A tryptophan, large and aromatic, stands out on a helix of our target, yeast vacuolar protein sorting-associated protein Vps23. Beside that helix lie strands bearing both arginines and nonpolar side chains.

The target: MAHHHHHHMSANGKISVPEAVVNWLFKVIQPIYNDGRTTFHDSLALLDNFHSLRPRTRVFTHSDGTPQLLLSIYGTISTGEDGSSPHSIPVIMWVPSMYPVKPPFISINLENFDMNTISSSLPIQEYIDSNGWIALPILHCWDPAAMNLIMVVQELMSLLHEPPQDQAP

The starting binder, a 76-residue minibinder: MINLTKEEVNELREKMIRAYARMQGEYAEEIIAALERINPDNEEAKKLLVQIAISAYAQIEQGFAGLDADDLKIIQ

Folding the sequences together gives this model.
């Protein structure tokens, strides 16, 4: 189980994202997103729960060459649950302009990262394509009414744990 | 709905290129490259231009002058 207790709680304990970032996030979302309210709330909730993640706007280039400015949430997702061999991967999550109607896309951030450091026994290996995109099951069966960005990261984290292999009686 | 003339599009594009040139870095270079490709006769390109302008304004308003793609890590 991942722990997220490495920061000191402020008087407001529930909101760890600096006000300047919150204000910036609100402003950049408005002109990009069809559902700015949902995108803002879900993005802020994600950042507040996963302090290793940071937001930015970046130009996403679609396969047909069309550029689009999108919110990108990036950083390192890691586990340190049992201390035996904590696993971490750098990721880039892209929030599409039709979020939550369309799910996010997420990839390994291959900049300065060697894919061979990911243990071959981790379940996540099954879902990473040759370009580093992570085809998480939640993204394949996306339900806009019930799913959000936190759930995507939570599923990703579950795939970074060694599965229980010992079924001895 | 974008109701900018070709001249207004070009003026805004040039203003945005100068703003992002002050930021420097990979993010700024990426934005500048996108801005240089803006065709004033293309509505989707005009949308991109306006979105970039609003993003730059938000950075300046919040005191992130010179911010590139990695500067958000510093904000905590």
């Amino acid at each position: 189980m991942a722990h997220h207790h490495h920061h000191h709680m402020s008087a407001n304990g529930k909101i760890s994202v600096p006000e300047a970032v919150v204000n910036w996030l609100f402003k950049v979302i408005q002109p990009i997103y069809n559902d700015g309210r949902t995108t803002f709330h879900d993005s802020l909730a994600l950042l507040d729960n996963f302090h290793s993640l940071r937001p930015r706007t970046r130009v996403f280039t679609h396969s047909d060459g069309t550029p689009q400015l999108l919110l990108s949430i990036y950083g390192t997702i890691s586990t340190g649950e049992d201390g035996s061999s904590p696993h971490s991967i750098p990721v880039i999550m892209w929030v599409p302009s039709m979020y939550p109607v369309k799910p996010p896309f997420i990839s390994i951030n291959l900049e300065n990262f060697d894919m061979n450091t990911i243990s071959s026994s981790l379940p996540i290996q099954e879902y990473i394509d040759s370009n580093g995109w992570i085809a998480l099951p939640i993204l394949h069966c996306w339900d806009p009414a019930a799913m959000n960005l936190i759930m995507v990261v939570q599923e990703l984290m579950s795939l970074l744990h060694e599965p229980p292999q010992d079924q001895a009686p | 709905m974008i109701n900018l003339t070709k001249e207004e599009v070009n003026e805004l594009r040039e203003k945005m290129i100068r703003a992002y040139a002050r930021m420097q870095g990979e993010y700024a270079e990426e934005i500048i490259a996108a801005l240089e490709r803006i065709n004033p006769d293309n509505e989707e390109a005009k949308k991109l231009l306006v979105q970039i302008a609003i993003s730059a304004y938000a950075q300046i308003e919040q005191g992130f002058a010179g911010l590139d793609a990695d500067d958000l890590k510093i904000i905590q």

Every structure and binding outcome here is a prediction, with no affinity experiment behind it. Each mutant is built on and compared with the reference, the best design so far. The first reference is the starting binder, which has no reliably modelled position on the target.

What does Ile54Val + Ser55His + Lys73Glu do, changing the binder's helix 3 and a loop?

Result: The mutant is predicted to bind more weakly and is set aside. Neither design docks convincingly, so contacts cannot explain the difference.

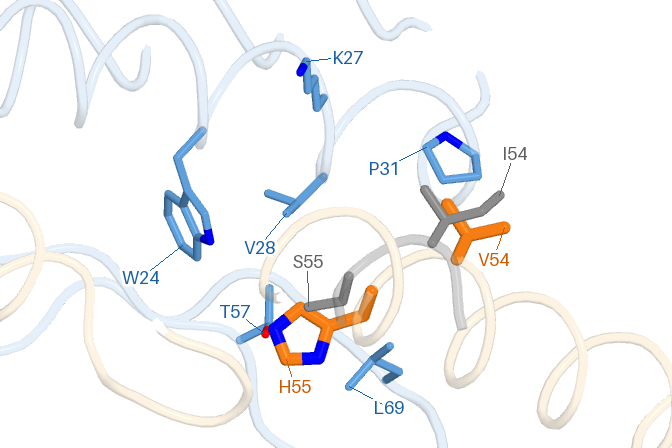
Ser55His and Ile54Val near target Trp24, Pro31 and Thr57, with old side chains gray, new ones orange and target residues blue. In every panel, a dashed line is a polar contact in that particular model; a bond that most other predictions lack is treated as absent in the text.

What about Tyr27Asp, in helix 2?

Result: Predicted binding is tighter, and this becomes the reference. The tyrosine design had no dependable pose, whereas Asp27 lies against target Arg56 and forms salt bridges with it and target Arg58. A carboxylate complements these positive charges, which plausibly anchors the binder.

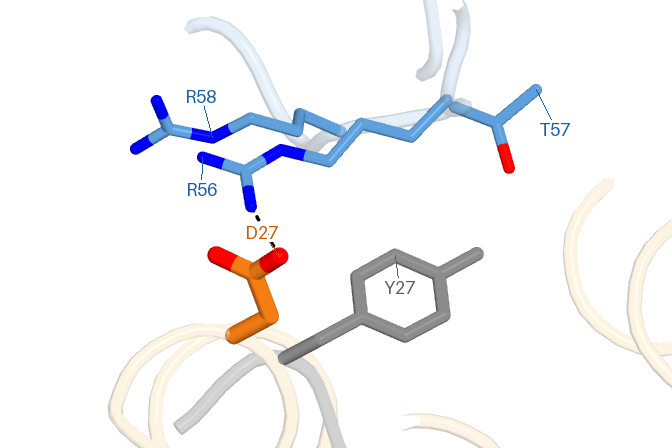
Tyr27Asp with target Arg56, Thr57 and Arg58.

How does Gln51Ala + Gln62Asn + Ile75Met fare, in helix 3 and a loop?

Result: It is predicted to bind more tightly, and all three mutations are carried forward. Ala51 gives up the glutamine's hydrogen bond to the backbone of target Pro31 but still meets target Ile32 and Leu69, nonpolar neighbours suited to a methyl group. Asn62, like the glutamine, rests against target Ala20 and Trp24. Position 75 makes no lasting contact either way. No single mutation can be credited.

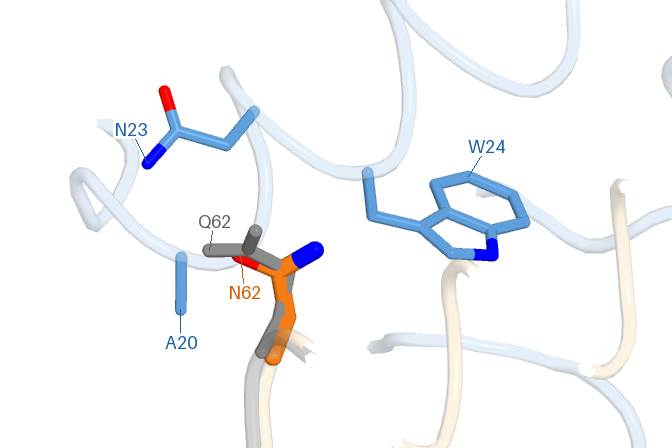
Gln62Asn with target Ala20, Asn23 and Trp24.

What happens with Leu48Ile, in helix 3?

Result: The mutant is predicted to bind much more weakly and is dropped. Leu48 nestles against target Pro67, Gln68 and Leu69; with isoleucine, no reliable pose remains. The two are isomers, so shape is the likely issue: isoleucine branches closer to the backbone.

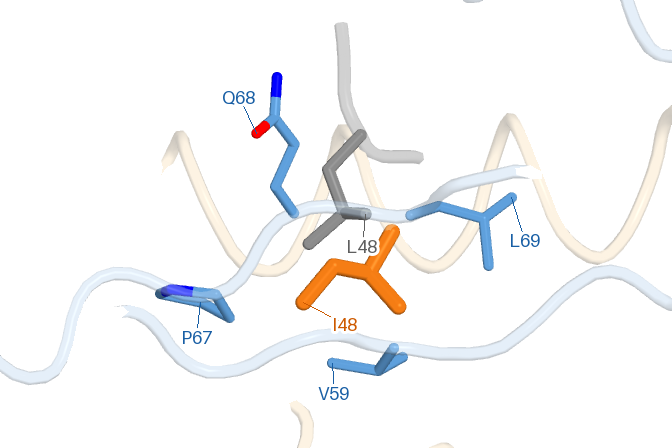
Leu48Ile with target Val59, Pro67, Gln68 and Leu69.

And Glu30Asp + Ala34Val + Leu48Arg, across helices 2 and 3?

Result: Much weaker binding is predicted, so the reference stands. Glu30 had paired with target Arg58 and hydrogen-bonded to the backbone of target Val59, whose side chain both Glu30 and Ala34 touched. The mutant has no trustworthy pose. Putting a charge in Leu48's largely nonpolar seat is a plausible cause, though the shorter acid or bulkier valine may contribute.

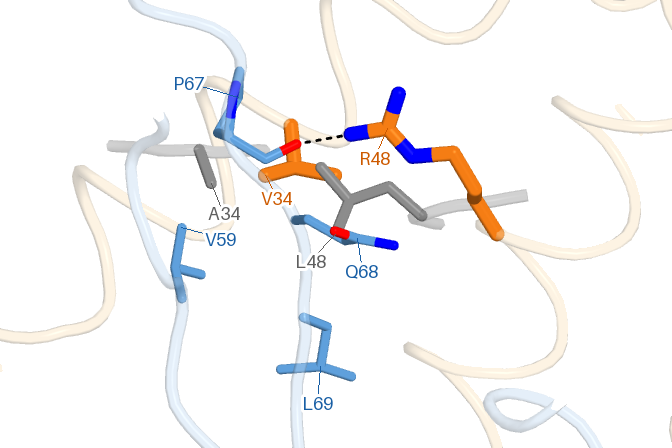
Leu48Arg and Ala34Val with target Val59, Pro67, Gln68 and Leu69.

Where does Glu26Arg + Arg37Gly, both in helix 2, take us?

Result: This pair is predicted to bind far more weakly and is discarded. Glu26 sat near the like charge of target Glu111, and Arg37 only grazed target Gly65 and Pro67. Those contacts do not explain why the binder now fails to dock convincingly. Glycine may destabilize the helix, but that is conjecture.

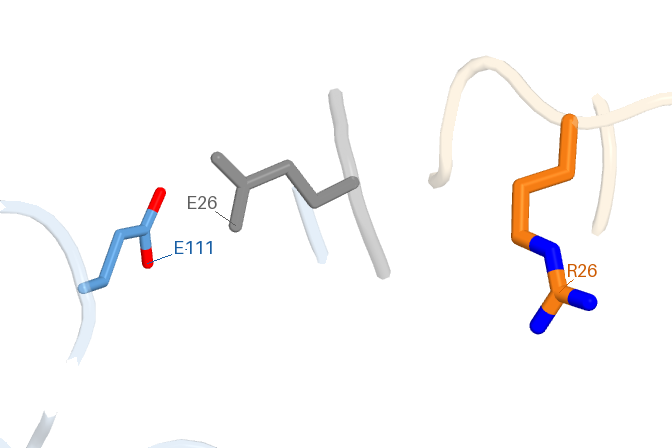
Glu26Arg with target Glu111, the mutant laid onto the earlier design's pose.

What follows from Ala51Ser, in helix 3?

Result: The model predicts much weaker binding, and alanine stays. Ser51 still touches target Leu69 but loses target Ile32. A short polar side chain probably suits this greasy spot poorly, whereas the earlier glutamine could reach a backbone partner.

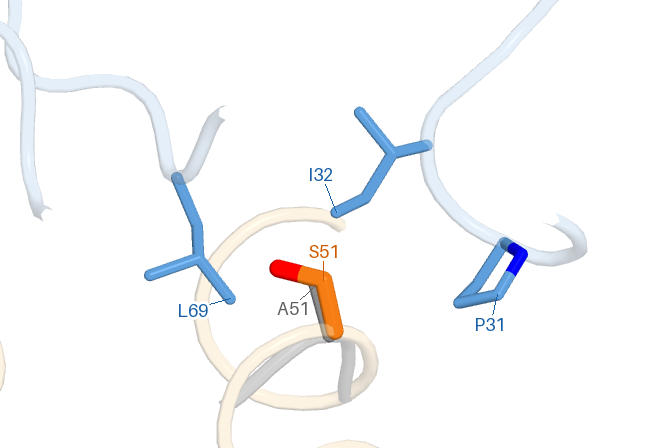
Ala51Ser with target Pro31, Ile32 and Leu69.

How does Ile54Val, in helix 3, behave alone?

Result: It is predicted to bind more tightly and joins the reference. Both side chains lean on target Pro31, so the contacts offer no explanation; perhaps the smaller one fits more easily. This mutation also appeared in the first mutant, a reminder that a group's outcome need not describe each member.

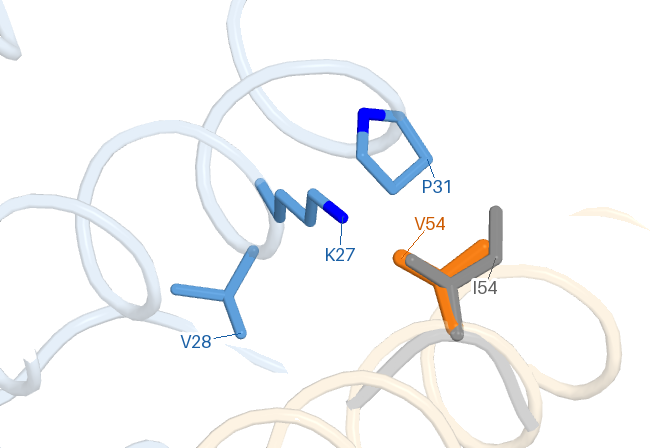
Ile54Val with target Lys27, Val28 and Pro31.

What should we expect from Glu30Ala, in helix 2?

Result: Tighter binding is predicted, giving a new reference. Alanine surrenders the salt bridge to target Arg58 and the backbone hydrogen bond to target Val59, while still touching that valine. The binder shifts: its Asp27 now packs and pairs with target Arg58, and its Ala34 reaches target Pro67. The small side chain apparently allows a better overall seating.

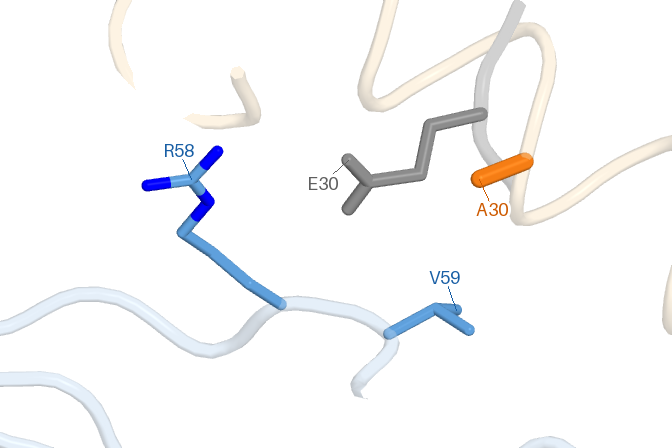
Glu30Ala with target Arg58 and Val59.

What comes of Ala30Arg + Ser55Asn, in helices 2 and 3?

Result: The mutant is predicted to bind more weakly and is not kept. Arg30 hydrogen-bonds to the backbone of target Val59 but brings positive charge near target Arg58. Asn55 keeps serine's hydrogen bond to target Thr57 and adds contact with target Leu69. As the pose moves, binder Glu26 pairs with target Arg58, but binder Ile52 leaves target Leu69, and binder Ala58 leaves target Trp24 and Lys27. Repulsion and lost packing may both contribute.

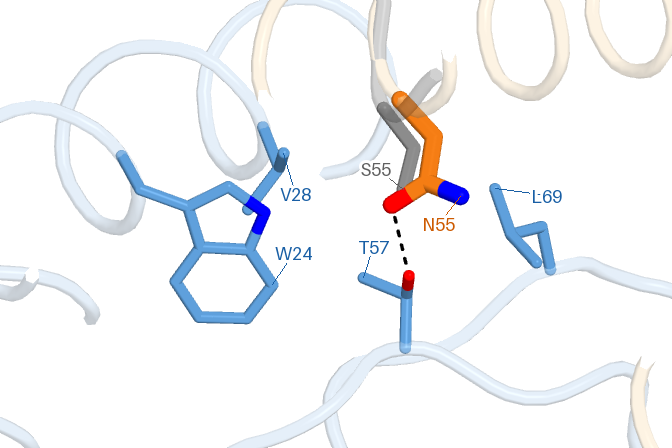
Ser55Asn with target Trp24, Val28, Thr57 and Leu69.

Now, what about Ser55Glu, in helix 3?

Result: Predicted binding is about the same, and serine remains. The longer glutamate keeps the hydrogen bond to target Thr57, adds one to target Trp24, and lies against target Trp24 and Val28. A shift brings binder Tyr20 and Gln24 onto the target's strands, but Asp27 loses its salt bridges to target Arg56 and Arg58. Gains and losses seem to cancel.

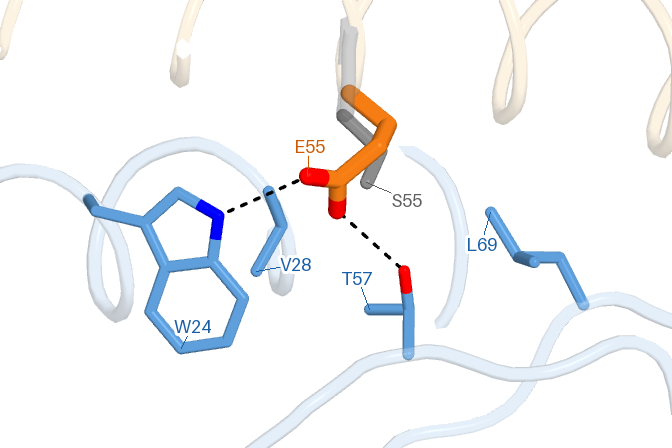
Ser55Glu with target Trp24, Val28, Thr57 and Leu69.

How does Ala51Phe + Gln59Gly + Glu61Asp play out, all in helix 3?

Result: It is predicted to bind much more weakly and is abandoned, having no credible pose. Ala51 had fitted among target Pro31, Ile32 and Leu69, Gln59 had brushed target Trp24 and Thr57, and Glu61 had paired with target Lys27. The ring may be too bulky, glycine may loosen the helix, or aspartate may fall short; we cannot separate these effects.

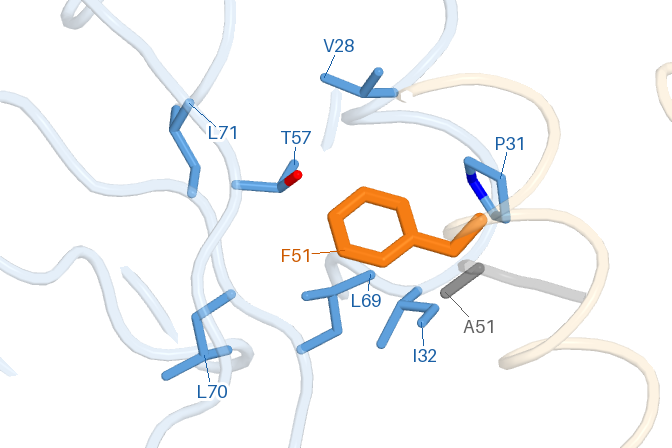
Ala51Phe with target Val28, Pro31, Ile32, Thr57 and Leu69.

What do we get from Glu14Asp + Gln59Ser, in helices 1 and 3?

Result: The pair is predicted to bind more tightly and becomes the reference. Position 14 has no persistent target contact with either acid. Ser59 replaces the glutamine's glancing touch with a hydrogen bond to target Trp24. That is the likelier source of the gain, although neither mutation is tried alone.

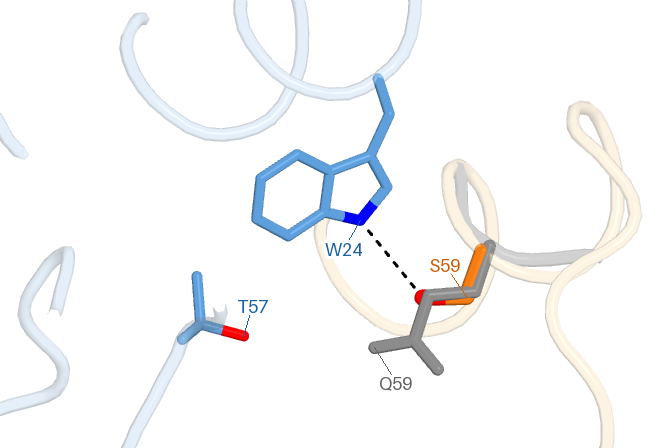
Gln59Ser with target Trp24 and Thr57.

What is the effect of Ile2Val + Ala30Pro + Arg37Gly, in a loop and helix 2?

Result: Weaker binding is predicted, and the reference is retained. Position 2 has no steady contact before or after. Pro30 loses alanine's contact with target Val59, while Gly37 loses arginine's packing against target Pro67 and its hydrogen bond to the backbone of target Gly65. In the shifted pose, binder Tyr20 reaches target Thr57 and Leu69, but Asp27 leaves target Arg58 and Phe64 leaves target Val21. Proline and glycine both tend to unsettle helices, which may add to the loss.

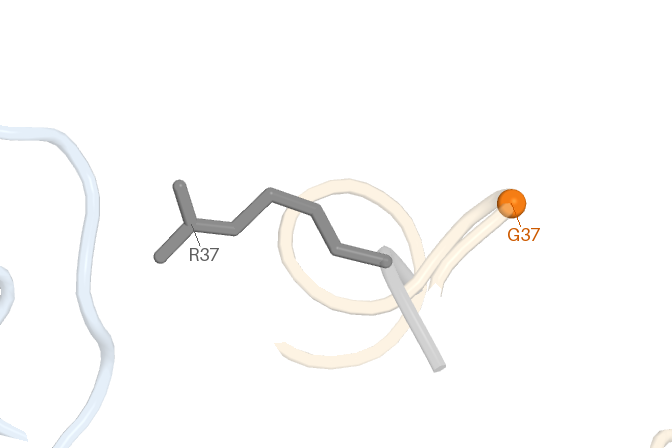
Arg37Gly, with the old binder laid onto the new pose and no target residue near enough to draw.

What does Ile32Val, in helix 2 of the binder, do?

Result: Predicted binding is essentially unchanged, and isoleucine stays. Neither side chain engages the target steadily, so removing a methyl group probably matters little here.

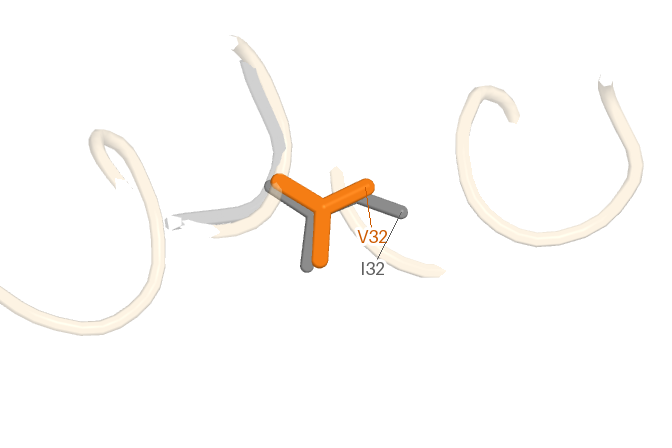
Ile32Val, with no target residue near enough to draw.

The best design therefore carries Glu14Asp + Tyr27Asp + Glu30Ala + Gln51Ala + Ile54Val + Gln59Ser + Gln62Asn + Ile75Met. It has a confidently modelled interface and is predicted to bind much more tightly than the starting binder.

Its sequence: MINLTKEEVNELRDKMIRAYARMQGEDAEAIIAALERINPDNEEAKKLLVAIAVSAYASIENGFAGLDADDLKIMQ

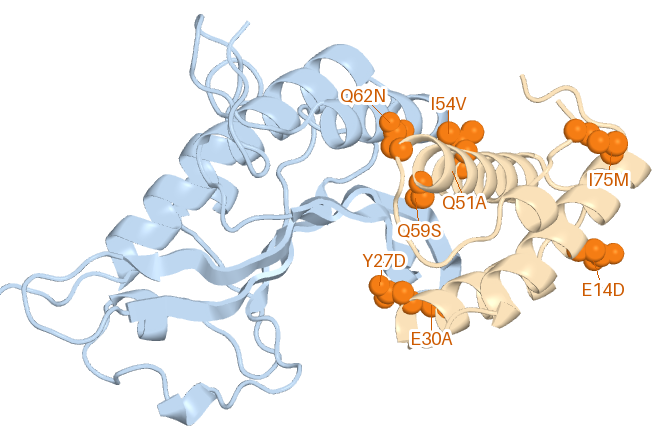
The final complex, with the target pale blue, the binder pale orange and side chains that differ from the start as orange spheres.

So what does this target want? On binder helix 2, the predictions favor an acid at 27 facing target Arg56 and Arg58, alanine at 30 beside target Val59, and retention of Ile31, Ala34 and Arg37 along target Val59, Pro67 and Gly65. On helix 3, they favor closely fitted nonpolar residues: Leu48, Ala51, Ile52 and Val54, covering target Pro31, Ile32, Pro67 and Leu69. Serines at 55 and 59 supply hydrogen bonds to target Thr57 and Trp24. Binder Ala58 and Glu61 meet target Lys27, while binder Asn62 and Phe64 rest against target Trp24.

The predictions argue most clearly against isoleucine at 48 and serine at 51. With less certainty, since these come in combinations, they disfavor arginine at 30 or 48, a bulky ring at 51, and proline or glycine within the contacting helices.